Q: A tyrosine on a target loop lies against the third helix of an 84-residue minibinder. The target is an archaeal 16S rRNA aminocarboxypropyltransferase.

Target sequence: MTQDQIPLYFYDGKQCDPKKCSGRKLARFDLARQVKNLNKLPFASLVLMPTTSKVISKDDLDVARKSGIAVLDLSWKETGDDFPTGIKSSRQRALPFLVAANPVNYGKPFILSSVEAFAAALIILGYREQAEMLLSKFTWGHTFLELNREPLEEYEKAEDAAQVIEAQNLFV

Starting binder: QLLTAARQAVVDYALKFHAGNKEAMIETVREYLEFIKGKDPEFRRRALRMMLAILEHGAKMFGLENNENVKEAIEYVKEELKKQ

In silico complex, binder last:
């Protein structure tokens, strides 16, 4: 109530399985906005990607509030032909260790659905109420918070990327 | 860190792929416990709590609450947690 919501965006490359794309479900509930190409993402938005060592943290809060957070919901088969380029490294952020609760990747570390990735980033940034709203649209959403209760509590306390990494060391 | 991720993924695979094979599930849990043997007691307790949560919620999600092999794996982890 006292916080603005973080703008959320996703790009799914048109090859995402509609039954498995959590981003499209969020868009139907007006909780995230689908972009049809990467040029439509806000220029300074933070993009959650596994290809960087820079972990999202509260250092990113001002940028996230102004420009939002994006996820790229790409199929495994797009890594060669349609792999997105042009995302500046300064915009890329990784998530710390977390385990997936969605039925497709249940229990797998780091392989999060779009809604799980958004929720994790939001919690780290201090927007737990928004994260819970997103997860509430999925029958398994609460399980994400339960499997990851302790890591998320520690990451939420962290003030910067170094502290997120220190918190991660408690679990990996 | 990929090594820790692989250990937790093995627990998930045991729940999904070996639900009818108690020996494989318990061995997977034992391998994980051996891998974290050198960690401090608090780390081991946190790891076991996460493993237990994964097994218990997975049993419910996948309809395996009454599967004897799943129940024995869960009990094994509960007993290991008491030892810490």
């Amino acid at each position: 109530m006292t916080q603005d919501q973080i703008p959320l965006y996703f790009y799914d490359g048109k090859q995402c399985d509609p039954k498995k794309c959590s981003g499209r479900k969020l868009a139907r509930f007006d909780l995230a906005r689908q972009v049809k190409n990467l040029n439509k993402l806000p220029f300074a938005s933070l993009v959650l990607m596994p290809t960087t060592s820079k972990v999202i943290s509260k250092d990113d809060l001002d940028v996230a509030r102004k420009s939002g957070i994006a996820v790229l919901d790409l199929s495994w088969k797009e890594t060669g032909d349609d792999f997105p380029t042009g995302i500046k490294s300064s915009r890329q952020r990784a998530l710390p260790f977390l385990v997936a609760a969605n039925p497709v990747n249940y229990g797998k570390p780091f392989i999060l659905s779009s809604v799980e990735a958004f929720a994790a980033a939001l919690i780290i940034l201090g927007y737990r109420e928004q994260a819970e709203m997103l997860l509430s649209k999925f029958t398994w959403g609460h399980t994400f918070l339960e499997l990851n209760r302790e890591p998320l509590e520690e990451y939420e306390k962290a003030e910067d990327a170094a502290q997120v990494i220190e918190a991660q060391n408690l679990f990996v | 860190q990929l090594l820790t991720a692989a250990r937790q993924a093995v627990v998930d695979y045991a729940l999904k792929f070996h639900a009818g094979n108690k020996e494989a599930m318990i061995e997977t849990v034992r391998e994980y416990l051996e891998f974290i043997k050198g960690k401090d007691p608090e780390f081991r307790r946190r790891a076991l709590r996460m493993m237990l949560a994964i097994l218990e919620h997975g049993a419910k999600m996948f309809g395996l609450e009454n599967n004897e092999n799943v129940k024995e794996a869960i009990e094994y982890v509960k007993e290991e947690l008491k030892k810490q």

What holds them together?

A: That tyrosine, Y106, meets binder I54, G58, M61 and F62. Along the same helix, F43 and R46 lie against target L170 and F171, M50 touches F97, and R49 forms a salt bridge with E150. The structures and binding changes here are computed predictions, not observations.

Q: What do Q1F, Y13R, K16R and K39Q do to the binder?

A: Together they are predicted to be harmless, and none is kept. F1 reaches target F110, but R16 puts positive charge near target K108, so gain and cost may cancel. Positions 13 and 39 still make no lasting contact.

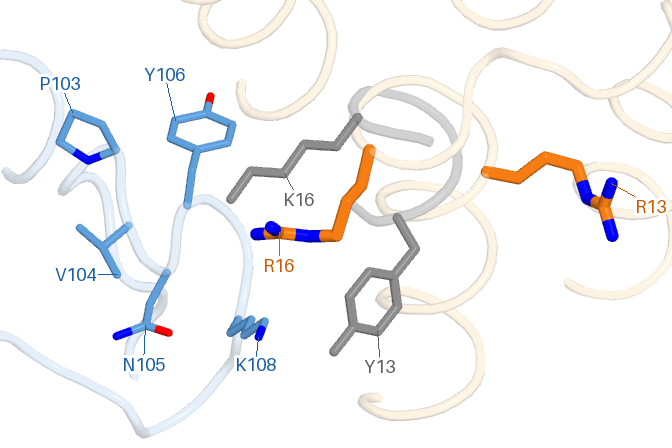
K16R and Y13R near target Y106 and K108, with old side chains gray, new ones orange and target residues blue. Here and below, any dashes link polar atoms that lie close in one sampled model; the text goes by what most predictions agree on, which may be fewer bonds.

Q: And R46K, H57N, M61F and F62Y?

A: This mutant comes out far behind in the prediction, with no reliable placement on the target. It disturbs R46's hydrogen bond to the target L170 backbone, H57's to E146, and two side chains against Y106. Any could be responsible.

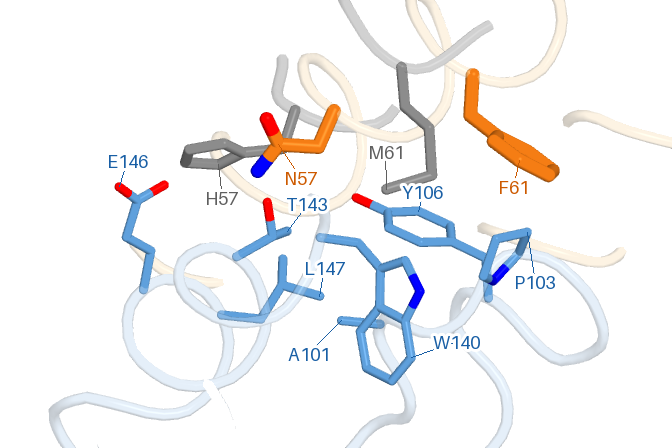
H57N and M61F near target Y106, T143 and E146.

Q: How about Q8Y, F43V, M50Y and G58V?

A: They are predicted to impair binding severely, and the pose is uncertain. Valine offers target L170 to V172 less surface than F43 does, while tyrosine at 50 and valine at 58 may crowd target F97 and Y106.

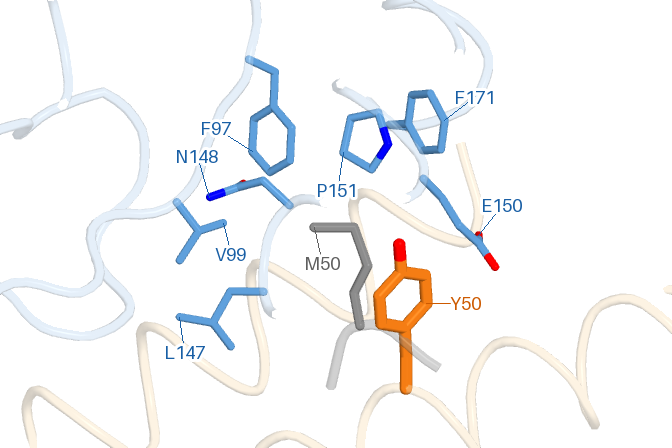
M50Y among target F97, V99 and P151.

Q: What about L3R, R7V, V10L and V11S?

A: They are predicted to improve binding, giving a new best design so far. None of these positions had a stable contact. Now, from helix 1, V7 meets target P109, F110 and V172, L10 meets F97 and P109, and S11 touches P109, while R3 stays free. Binder L2 also reaches F110 and V172, and H18 hydrogen-bonds to the Y106 backbone. Nonpolar side chains at 7 and 10 plausibly suit this greasy patch, though neither mutation is isolated.

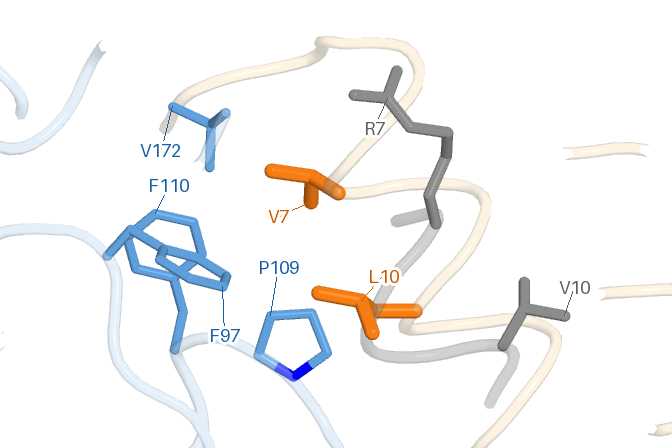
R7V and V10L by target F97, P109, F110 and V172, with the old binder overlaid on the new pose.

Q: On that design, what do L10T, I54V, M61K and F62M do?

A: The prediction puts them far behind, without a dependable pose. Positions 10 and 54 shrink beside target F97 and V99, while a charge arrives and an aromatic ring leaves beside P103 and Y106. Poorer nonpolar packing may be the cause.

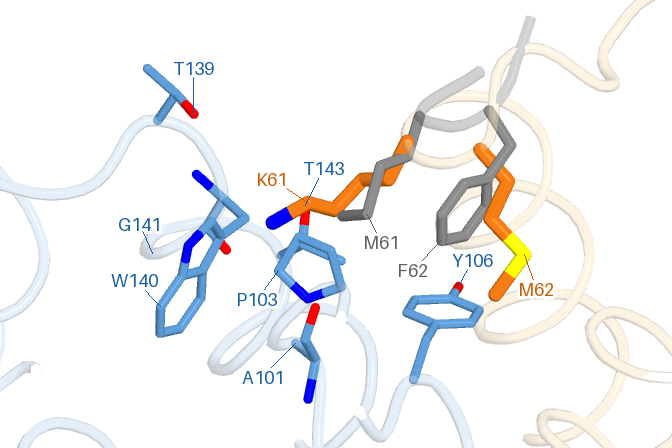
M61K and F62M near target P103 and Y106, overlaid on the earlier pose.

Q: And L10V, L15V, R49E and G58T?

A: They are predicted to be very harmful, leaving the binding mode unclear. Valine shortens position 10's reach toward target F97, E49 could repel its former partner E150, and threonine adds bulk beside Y106.

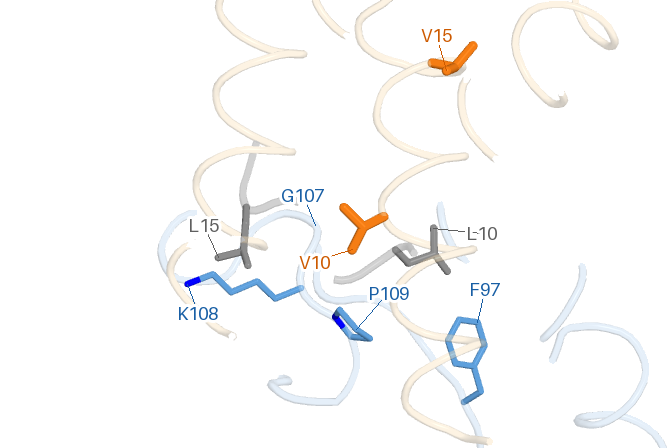
L10V and L15V near target F97, K108 and P109.

Q: How do Q1G, T4K, H18D and R46W fare?

A: Far behind in the prediction, and the binder shifts. W46 touches target F97, E150 and F171 but loses arginine's hydrogen bond to L170. D18 loses the bond to Y106, K4 leaves V172, and binder V7 slips off P109 and F110. The large ring apparently cannot offset these losses.

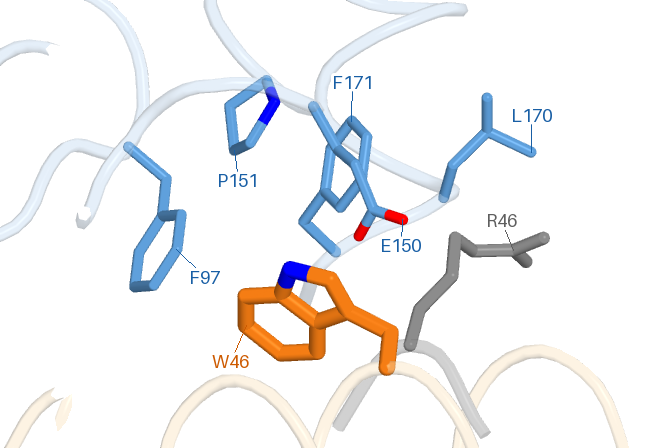
R46W among target F97, E150, L170 and F171.

Q: What of Q1L, A6Y, F43Y and G58L?

A: The predicted harm is large, and no trustworthy pose emerges. Positions 6 and 43 both grow beside target V172, and leucine replaces the glycine against Y106. Crowding is plausible at either site.

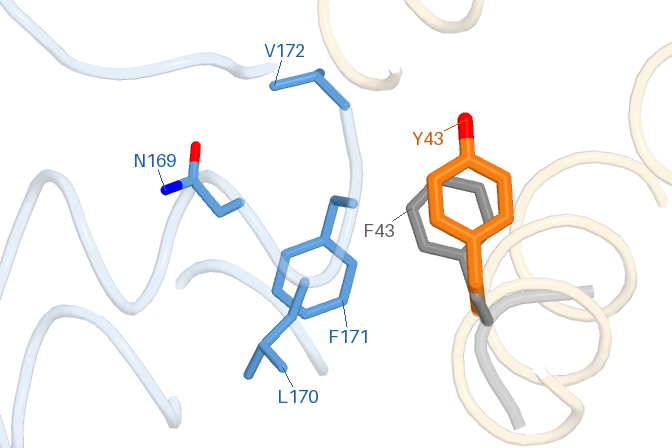
F43Y by target L170, F171 and V172, overlaid on the earlier pose.

Q: And G58Q with M61I?

A: The pair is predicted to impair binding greatly, with the placement in doubt. G58's backbone hydrogen-bonds to target Y106, an approach that may leave no room for a side chain. That fits all four replacements at 58, although branched I61 could also sit poorly against target P103.

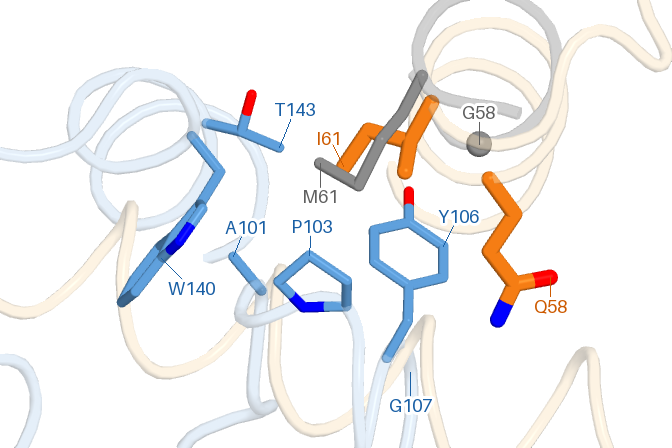
G58Q and M61I near target P103 and Y106, overlaid on the earlier pose.

Q: What happens with L2F and M61L?

A: The mutant comes out behind in the prediction. F2 keeps target F110 and Q168 but loses V172, and L61 keeps P103 and Y106 but loses T143. Both stay hydrophobic, so shape may matter at one or both positions.

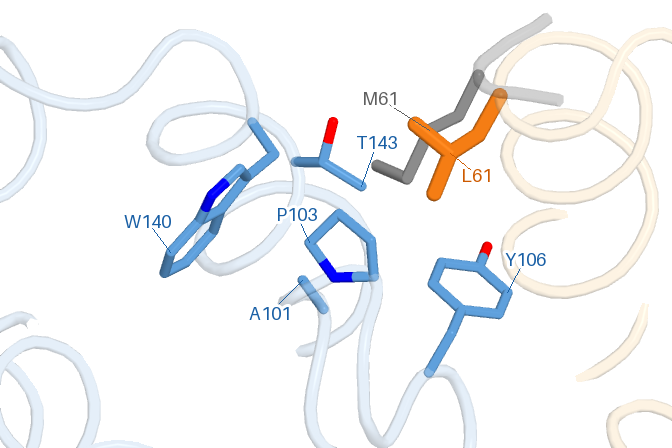
M61L near target P103, Y106 and T143.

Q: Then L2S, S11V, I54F and A73L?

A: These are predicted to be harmful. Small, polar S2 gives up leucine's target contacts. F54 retains Y106 but trades V99 for G107, and binder F62 loses target P103, suggesting that the ring unsettles nearby packing. V11 still touches P109, and L73 makes no contact.

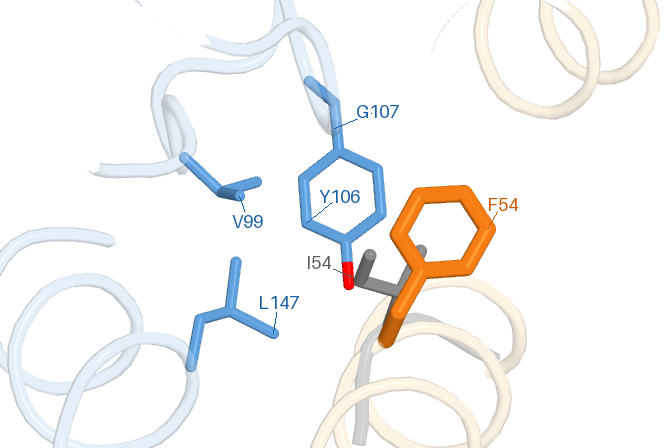
I54F among target V99, Y106 and G107.

Q: How does R46K with M50Y do?

A: It falls far behind in the prediction and cannot be placed with confidence. Lysine keeps the charge but may not reproduce arginine's bond to target L170. Tyrosine may fit less well than flexible methionine among F97, V99 and P151. Each appeared in an earlier losing mutant, but neither appears alone.

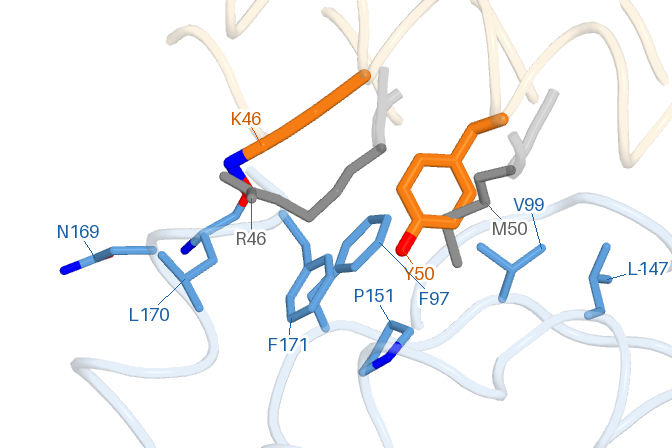
R46K and M50Y near target F97, P151 and L170.

Q: And A6V with H57L?

A: This pair comes out ahead in the prediction and becomes the best design so far. L57 loses histidine's hydrogen bond to target E146 but still lies against T143, E146 and L147. Binder I54 trades target V99 for L147, which binder A53 releases. V6 only grazes target F171 and V172, so better nonpolar packing at 57 is the likelier, though unproven, explanation.

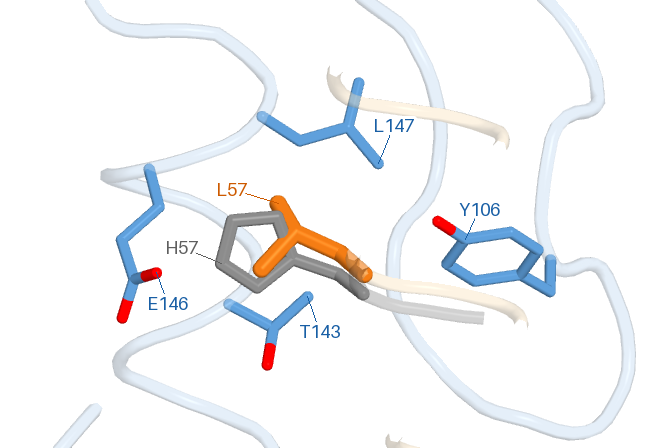
H57L against target T143, E146 and L147.

Q: From there, what do R49H and M61P do?

A: They are predicted to be harmless, but are not kept. H49 loses the salt bridge to target E150, and P61 gives up P103, Y106 and T143, while binder I54 gains packing against Y106. Proline also tends to disrupt helices, so the tie is hard to explain. It cautions against blaming position 61 for earlier losses.

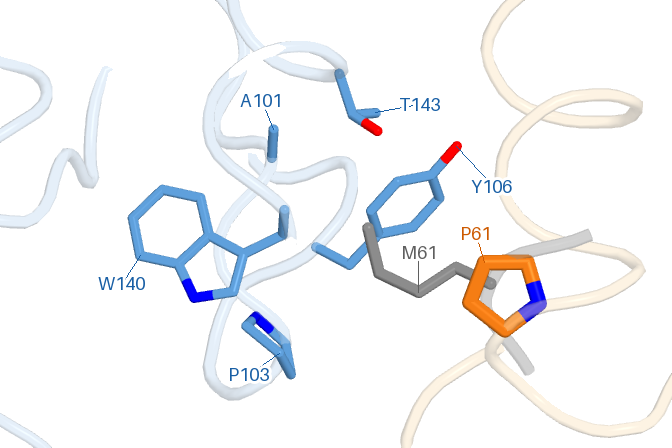
M61P near target P103, Y106 and T143.

Q: What about F43Y and R49N?

A: The prediction is about level, so the best design so far stands. Y43 preserves the ring's contacts and adds a hydrogen bond to the target V172 backbone, while N49 merely brushes E150. The salt bridge again seems dispensable, unless the new bond compensates.

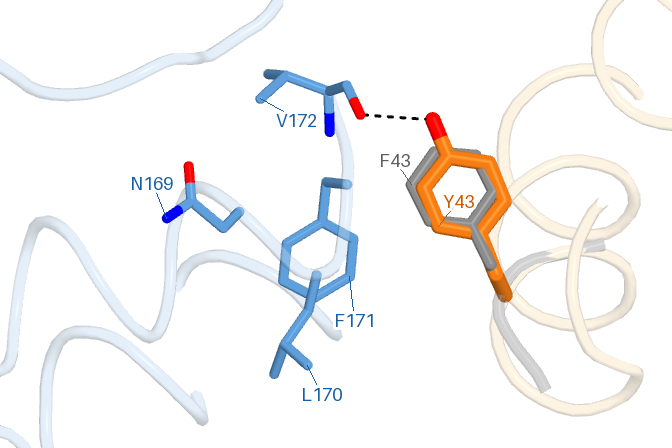
F43Y against target L170, F171 and V172.

Q: And L2S, T4V, V6L and V29I?

A: They are predicted to impair binding. S2 loses target F110, Q168 and V172, positions 4 and 6 leave V172, and I29 makes no contact. Binder R3 gains a hydrogen bond to target N169, apparently too little to compensate.

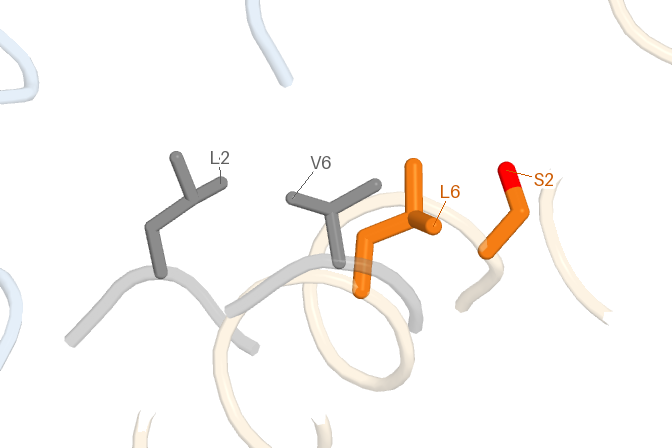
L2S and V6L, with the old binder overlaid on the new pose and no target residue close enough to draw.

Q: Which design is best overall?

A: The one carrying L3R, A6V, R7V, V10L, V11S and H57L. It comes out far ahead of the start in the prediction, with a confidently modelled interface.

Final binder: QLRTAVVQALSDYALKFHAGNKEAMIETVREYLEFIKGKDPEFRRRALRMMLAILELGAKMFGLENNENVKEAIEYVKEELKKQ

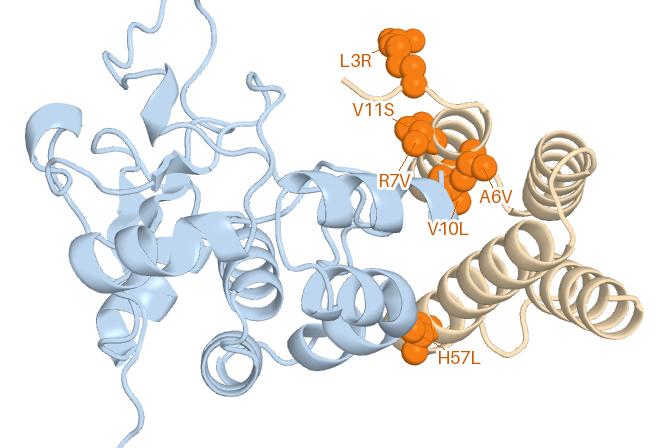
The final complex, with the target pale blue, the binder pale orange and side chains that differ from the start as orange spheres.

Q: So what does this target want from a binder?

A: The predictions favor broad nonpolar contact from two helices, though the mutations come in groups, so single-position preferences are inferences. Binder L2, V7 and L10 cover the target patch of F97, P109, F110 and V172. Around target Y106, the favored arrangement has H18 bonding to its backbone, F17 and F62 against it, and glycine at 58. Aliphatic side chains at 54 and 57 suit target L147, and methionine at 50 suits F97, V99 and P151. Target L170 to V172 takes an aromatic ring at 43 and a hydrogen-bonding arginine at 46.

Positions 49 and 61 tolerate some change. The predictions argue against adding a side chain at 58, shrinking L10, enlarging M50, or replacing L2 or R46.